Q: A tryptophan lies on a strand of this site, in company with histidines and acidic loop residues. The target is a putative acetyltransferase from Rhodobacterales, possibly one domain of it.

Target sequence: MTPPIEPGAIRPATARDAAPCAAMVNAFIDAAPWHPRVHTAEDVARHYRDTVWTQRQVWVAGDPPHGFVAIDADGCITALYADPPRAGTGTRLITHAKARHTRLRLWTHQPNTAAQAFYAAQGFTELRRTDGDNEESVPDVLLEWTR

Starting nanobody, numbered sequentially along the chain: QVQLVESGGGLVQAGGSLRLSCAASGRTSSIFAMGWFRQAPGKEREIVGAIIWSGGRTYYADSVRGRVTISRDYAQNTVYLQMNSLKPEDTAVYYCAAKGLDITPGRSWRDTMDYWGQGTQVTVSS

The two are predicted to dock like this:
Amino acid sequence: MTPPIEPGAIRPATARDAAPCAAMVNAFIDAAPWHPRVHTAEDVARHYRDTVWTQRQVWVAGDPPHGFVAIDADGCITALYADPPRAGTGTRLITHAKARHTRLRLWTHQPNTAAQAFYAAQGFTELRRTDGDNEESVPDVLLEWTR
Amino acid sequence: QVQLVESGGGLVQAGGSLRLSCAASGRTSSIFAMGWFRQAPGKEREIVGAIIWSGGRTYYADSVRGRVTISRDYAQNTVYLQMNSLKPEDTAVYYCAAKGLDITPGRSWRDTMDYWGQGTQVTVSS
């Protein structure tokens, strides 16, 4: 008998977390009218199965996960998702990342005003914007936090 | 590991056309996108256009929109850049690039590319 994981506990991701994390990403893409479907849902799932958990520092909240953060070797947050949003999970994940890094950076899309407000509240500041020189062809903004 | 080999560069008169090819070899099953960049003397390398392997979605930079077409040959793992109505300001070294298994949203085309070719010179005479 395996003891249950505490609700909301932040833990390192393992291979079993790949599918639920990819599902959160795909759900966000499908729900955001400004976000085009660039890569298929199956390719996103493959990216998580084959690349993210082996080439990123990934932390998950809960079991099954209801949130996660993925960070690359350069301190760039490549993904931060929480379901439900605005229930404190995002804050706990970003606080966990801050404890382990002296600088964090991320790109977020300009139409994603909720994410920008969240990161501003977390002490991130804007470094620059682009007109959408990215796969989504959506204007974005580079944000940075330093300890 | 993926290797990229460009071909088709050369000298062309303004108003002319040129077709570049880029053949990918190695672990090509990991390619999610391919594209073309260019770098003129004294300028930063800039995207010309790209194609997403799974869905065929294309992107073109505003400076070339309407004058270039990207196409692909899945069987040969090859991407093509057809350039029409060429101008002297299109003179540059043209690089093929490929994106591997990293599907991170919001990253610039230049920052998302994992593999690069050696480049091929295109010179447009006035």
């Amino acid at each position: 008998m395996t003891p249950p994981i505490e609700p909301g506990a932040i833990r390192p991701a393992t291979a079993r977390d790949a599918a639920p994390c990819a599902a959160m990403v795909n759900a966000f893409i499908d729900a955001a009218p400004w976000h085009p479907r660039v890569h298929t849902a199956e390719d996103v799932a493959r990216h998580y199965r084959d690349t993210v958990w082996t080439q990123r520092q990934v932390w998950v909240a809960g079991d099954p996960p209801h949130g996660f953060v993925a960070i690359d070797a350069d301190g760039c947050i490549t993904a931060l998702y929480a379901d439900p949003p605005r229930a404190g999970t995002g804050t706990r994940l970003i606080t966990h990342a801050k404890a382990r890094h002296t600088r964090l950076r991320l790109w977020t899309h300009q139409p994603n005003t909720a994410a920008q407000a969240f990161y501003a509240a977390q002490g991130f500041t804007e470094l620059r914007r682009t007109d959408g020189d990215n796969e989504e062809s959506v204007p974005d903004v580079l944000l940075e936090w330093t300890r | 590991q993926v290797q990229l080999v460009e071909s088709g560069g050369g000298l062309v008169q303004a108003g002319g056309s040129l077709r570049l090819s880029c053949a990918a070899s190695g672990r090509t099953s990991s390619i999610f996108a391919m594209g073309w960049f260019r770098q003129a003397p004294g300028k930063e390398r800039e995207i010309v256009g790209a194609i997403i392997w799974s869905g065929g979605r294309t992107y073109y930079a505003d400076s070339v929109r309407g004058r270039v077409t990207i196409s692909r040959d899945y069987a040969q793992n090859t991407v093509y850049l057809q350039m029409n109505s060429l101008k002297p300001e299109d003179t540059a070294v043209y690089y093929c690039a490929a994106k591997g298994l990293d599907i991170t949203p919001g990253r610039s085309w230049r920052d998302t590319m994992d593999y690069w070719g050696q480049g091929t010179q295109v010179t447009v005479s006035s």

How do they meet?

A: All structures and outcomes here are computed, and none is measured. The binder's CDR1 and CDR2 lie against target V38, H39 and D43. Its CDR3 reaches target H47, R56, T78, W107 and the acidic loop from D133 to E136.

Q: What do the CDR3 mutations P105G, G106T and D114K do?

A: Predicted affinity is about unchanged, so the start remains the running best. T106 trades a backbone hydrogen bond to target E136 for contact with H109 and a hydrogen bond to D140. Contacts with target V38 and T78 weaken, perhaps offsetting that.

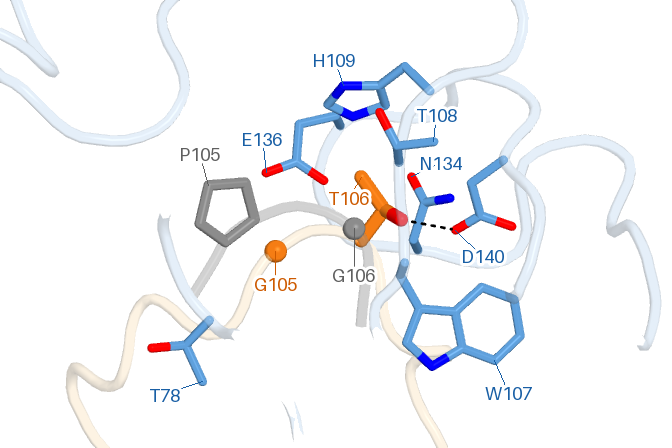
G106T and P105G near target H109 and D140, with old side chains gray, new ones orange and target residues blue. Here and below, any dashes link polar atoms that lie close in one sampled model; the text counts only contacts that most of the models share.

Q: And F32E in CDR1, with L101A and G106Q?

A: Predicted affinity falls sharply, and the binder cannot be placed reliably. F32 normally rests against target H39, where a glutamate may replace an aromatic ring poorly, but the mutations cannot be separated.

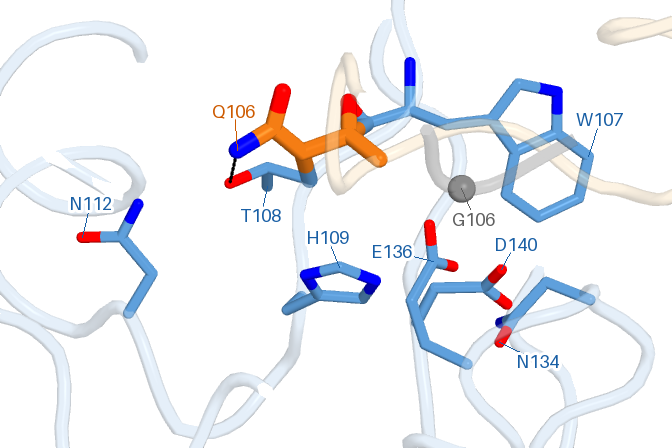
G106Q near target W107, H109 and E136.

Q: What about S29G in CDR1, with K99L and S108N in CDR3?

A: The calculation strongly disfavors them and leaves the pose uncertain. Both serines are peripheral, while leucine cannot keep K99's salt bridge to target E135. That loss may contribute.

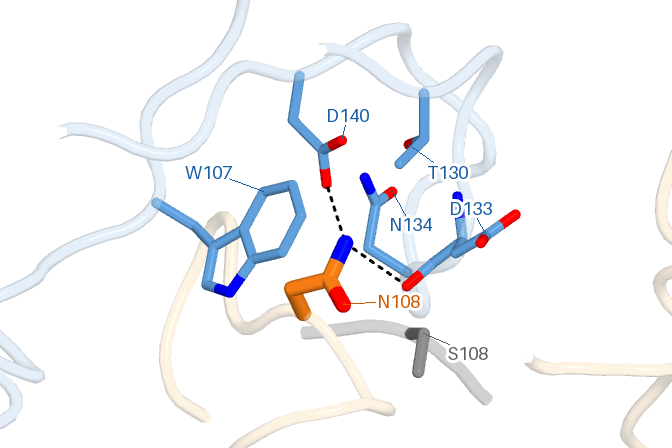
S108N near target D133 and N134.

Q: How do L101I, S108L and W109I fare?

A: They are predicted to impair binding severely, and no dependable pose emerges. The binder's W109 lies along target D133, N134 and E135, hydrogen bonding to the loop's backbone. Isoleucine lacks its broad ring, a plausible cause.

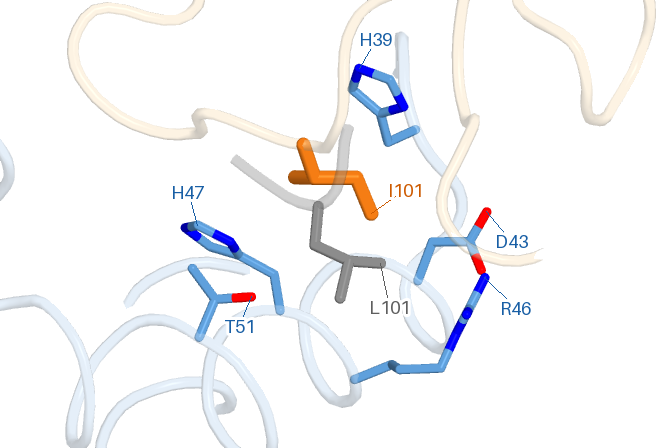
L101I overlaid on the earlier pose, near target R46 and H47.

Q: What about just P105G and G106T?

A: Predicted affinity decreases, and the placement is unsure. Since the same pair breaks even with D114K, that lysine appears helpful in this setting, despite having no stable target contact.

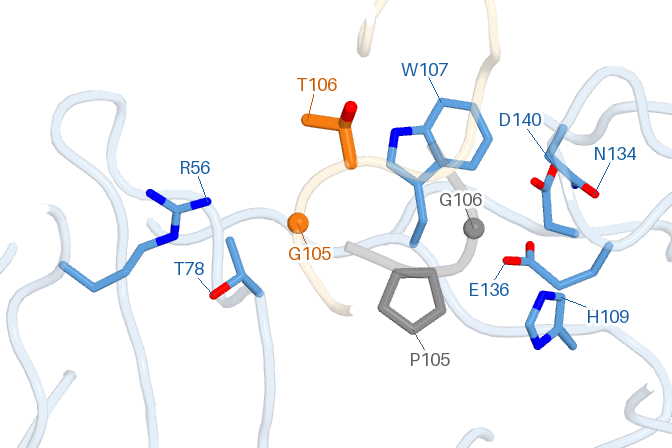
G106T and P105G overlaid on the earlier pose, near target T78 and E136.

Q: And L101T with D114K?

A: Predicted affinity rises, making this variant the running best. L101 only grazes target R46, H47 and T51, and threonine just brushes H47, so contacts do not explain the gain. Replacing aspartate with lysine might suit the acidic site from a distance.

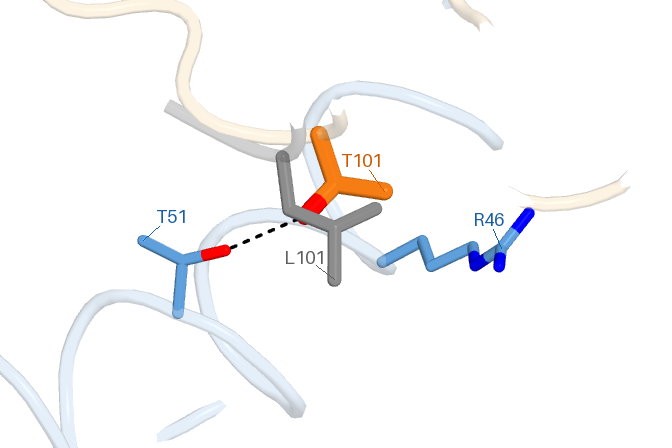
L101T near target R46 and T51.

Q: From there, what do T101L, T104G and G106T do?

A: The calculation disfavors them. L101 settles against target H39, D43 and H47, and T106 meets W107, H109 and D140, while G104 loosens the hold on T78. More contact evidently does not guarantee a better prediction.

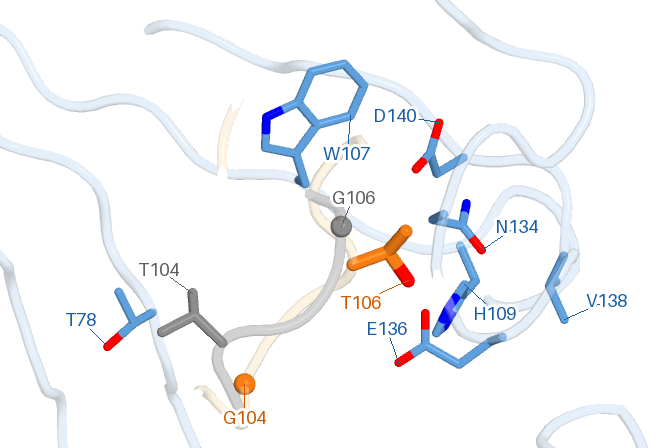
G106T and T104G near target T78, H109 and D140.

Q: What about Y59L in CDR2 with K99Y?

A: Predicted affinity falls steeply, with no trustworthy pose. Y59 merely skims target S137, whereas tyrosine at binder position 99 removes the salt bridge to E135 and adds bulk. Either mutation could be responsible.

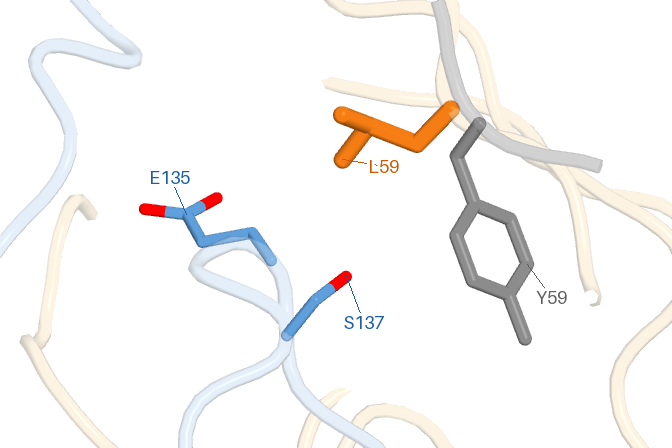
Y59L near target E135 and S137.

Q: And the aromatic set T104Y, P105F and G106W?

A: It is predicted to impair binding. F105 reaches target V25, I29 and H35, and W106 covers the strand from W107 to H109, but Y104 gives up the T78 contact. Such bulk may fit this turn of CDR3 awkwardly.

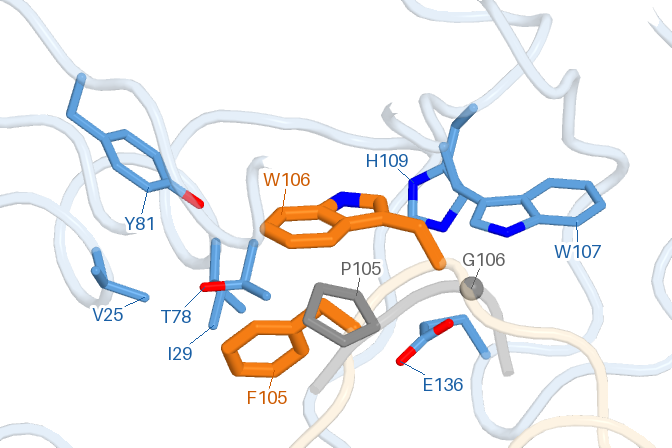
G106W and P105F near target V25, I29 and W107.

Q: How does R57H in CDR2 fare with P105G?

A: Predicted affinity decreases. H57 leans on target V38 but loses arginine's light contact with E135 through S137, and G105 withdraws from T78 and W107. A long, positive side chain may suit the acidic loop better.

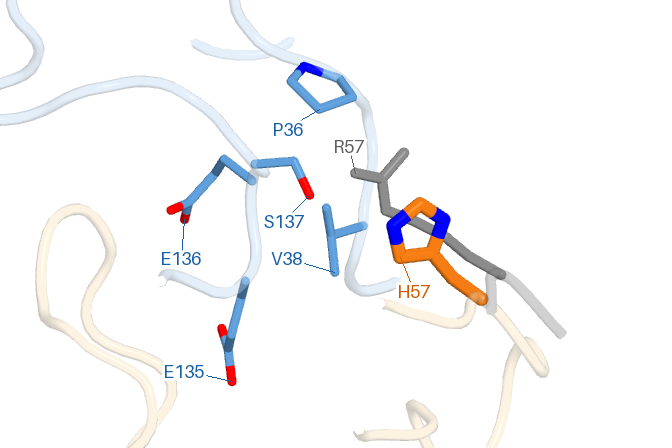
R57H near target V38, E135 and E136.

Q: What about F32Y, I52G and I103G, one in each CDR?

A: The calculation disfavors them heavily and cannot settle on a pose. The binder's I103 nestles against target H39, V44 and H47, and I52 brushes V38. Glycines remove that hydrophobic surface, probably at a cost.

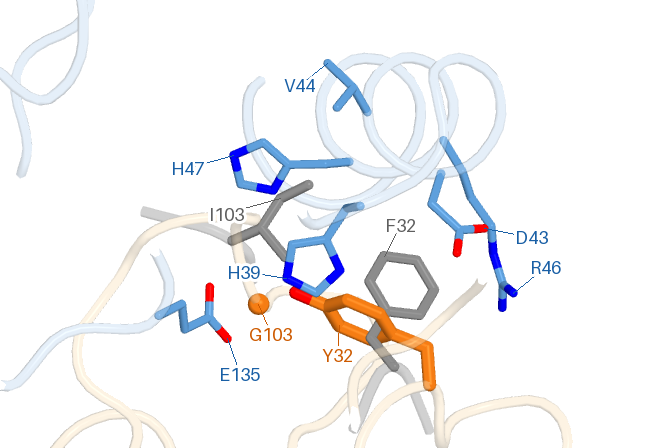
I103G and F32Y overlaid on the earlier pose, near target H39 and H47.

Q: And R57G with T104P?

A: Predicted affinity falls. Neither new residue touches the target consistently, so the binder loses T104's contact with target T78 and R57's reach toward the acidic loop.

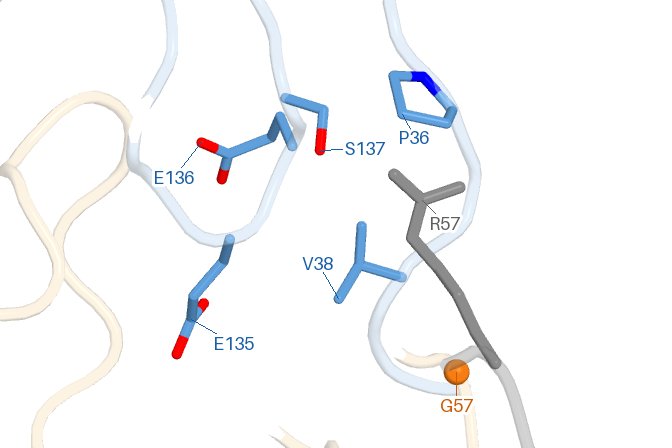
R57G near target V38, E135 and E136.

Q: What do K99R and D102N do?

A: They are predicted to impair binding greatly, leaving the pose unresolved. Arginine keeps the charge facing target E135, though with a different shape. Asparagine cannot keep D102's salt bridge to target R56, which makes it a suspect.

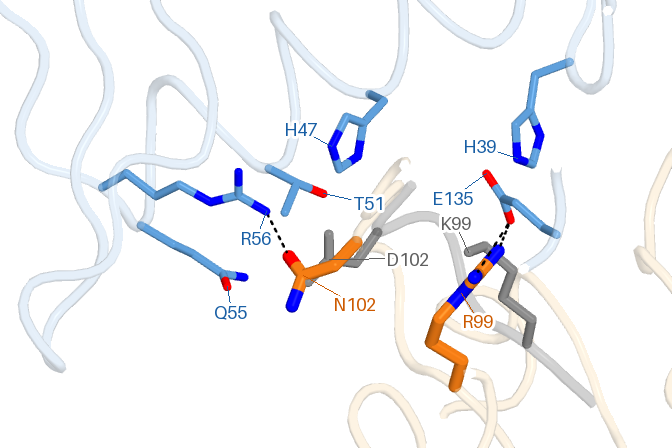
D102N and K99R near target R56 and E135.

Q: How about I103G, T104Y and P105S?

A: Predicted affinity decreases sharply. G103 loses isoleucine's contacts with target H39, V44 and H47, Y104 finds no lasting partner, and S105 only skims T78. This again suggests that binder position 103 needs hydrophobic bulk.

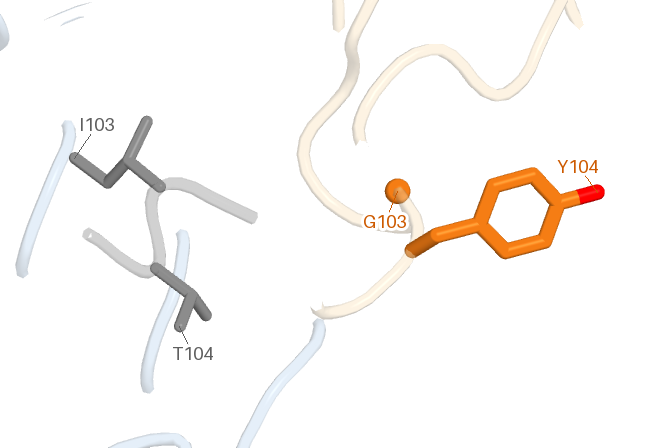
T104Y and I103G, with the old binder overlaid on the new pose.

Q: And K99E, T101L and G106T?

A: The calculation favors this variant, which becomes the running best. The pose shifts, and E99 gives up the salt bridge to target E135. L101 now lies against target H39, D43, V44 and H47, its backbone hydrogen bonding to H47 and E135, while T106 hydrogen bonds to D140.

The same leucine and threonine are disfavored alongside T104G, so context matters. Glutamate may help by letting CDR3 reseat, and the old salt bridge is evidently dispensable in this pose.

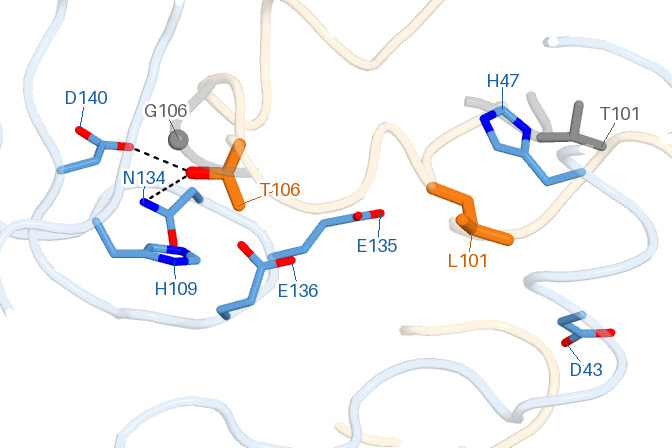
T101L and G106T near target H47, E135 and D140, with the old binder overlaid on the new pose.

Q: What do T104G and P105G do on that background?

A: Predicted affinity increases, and both join the running best. T104's hydrogen bonds to target H35 and Y81 go, as does P105's contact with target W107. Instead, G105 forms a backbone-to-backbone hydrogen bond with target T78. Glycine's flexibility, and an amide hydrogen that proline lacks, plausibly allow this pairing in the shifted pose.

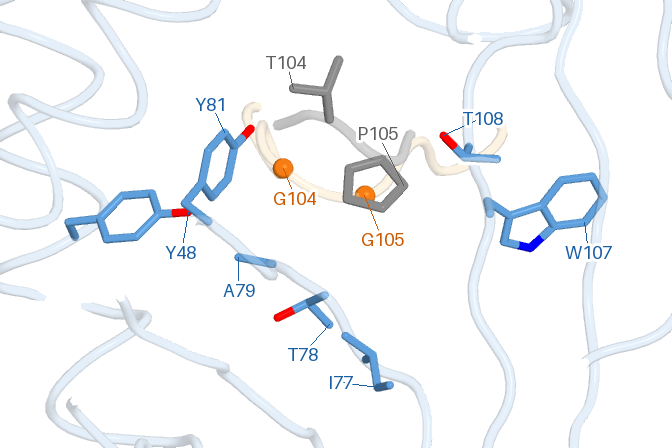
T104G and P105G near target T78, A79 and Y81.

Q: What about I52V, G104Y and G105V?

A: They are predicted to impair binding. Y104 gains target H35 and H109, but V105 touches T78 without the backbone bond, and V52 no longer reaches E135. The binder's I103 also loses target V25 and I29, and its R107 loses a salt bridge to target D72.

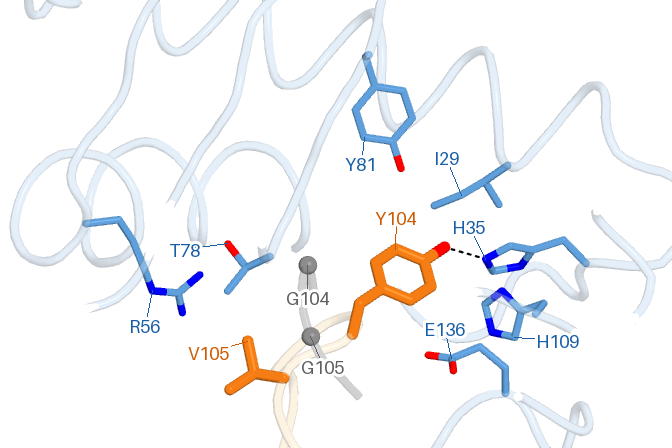
G104Y and G105V near target H35, T78 and H109, with the old binder overlaid on the new pose.

Q: And G104L with G105A?

A: Predicted affinity falls a long way. L104 only grazes target V25, Y48 and T78, A105 loses the backbone pairing, and the binder's L101 leaves target D43. This turn seems to have little tolerance for side chains.

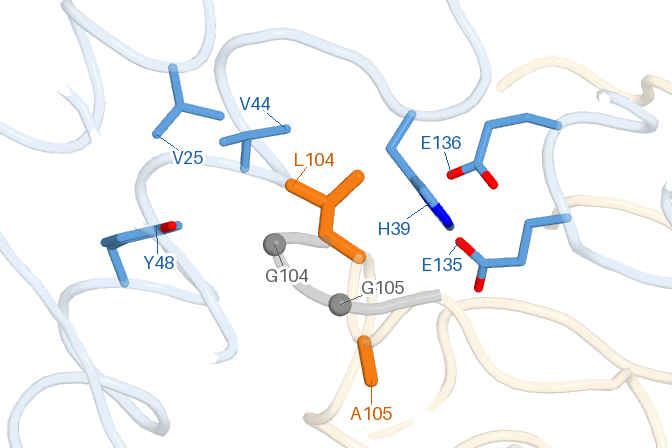
G104L and G105A near target V25 and Y48, with the old binder overlaid on the new pose.

Q: Which design is best overall?

A: The one carrying K99E, T104G, P105G, G106T and D114K, with leucine restored at 101. Its predicted affinity is far above the start's, and its modelled interface is confident.

Final sequence: QVQLVESGGGLVQAGGSLRLSCAASGRTSSIFAMGWFRQAPGKEREIVGAIIWSGGRTYYADSVRGRVTISRDYAQNTVYLQMNSLKPEDTAVYYCAAEGLDIGGTRSWRDTMKYWGQGTQVTVSS

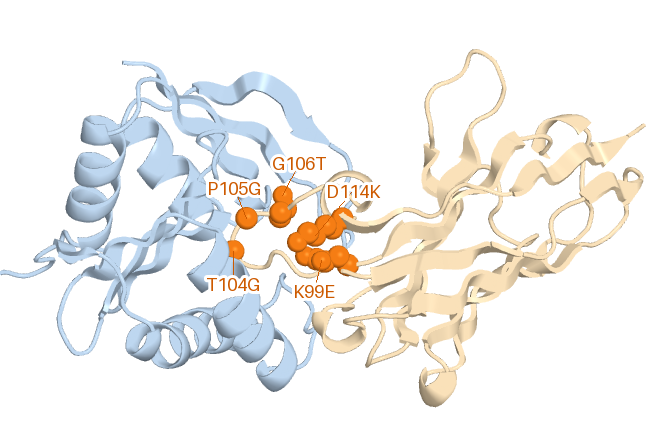
The final complex, with the target pale blue, the binder pale orange and side chains that differ from the start as orange spheres.

Q: What does this target want from a binder?

A: The predictions favor hydrophobic side chains on the target's helices: binder F32 against D43, R46 and H47, L101 against H39, V44 and H47, and I103 against V25 and I29. Around these, binder D102 and R107 pair with the opposite charges of target R56 and D72, and T106 offers a hydroxyl to target D140. Binder I52, R57 and the broad ring of W109 hold the acidic loop.

In the final pose, the predictions favor glycines at binder positions 104 and 105, which bring the backbone to target T78. E99 and K114 accompany gains without stable contacts of their own. Variants that add bulk to the glycine turn, strip I103, shorten R57, neutralize D102 or replace W109 are disfavored, although each of those mutations comes with others, so the individual lessons remain inferences.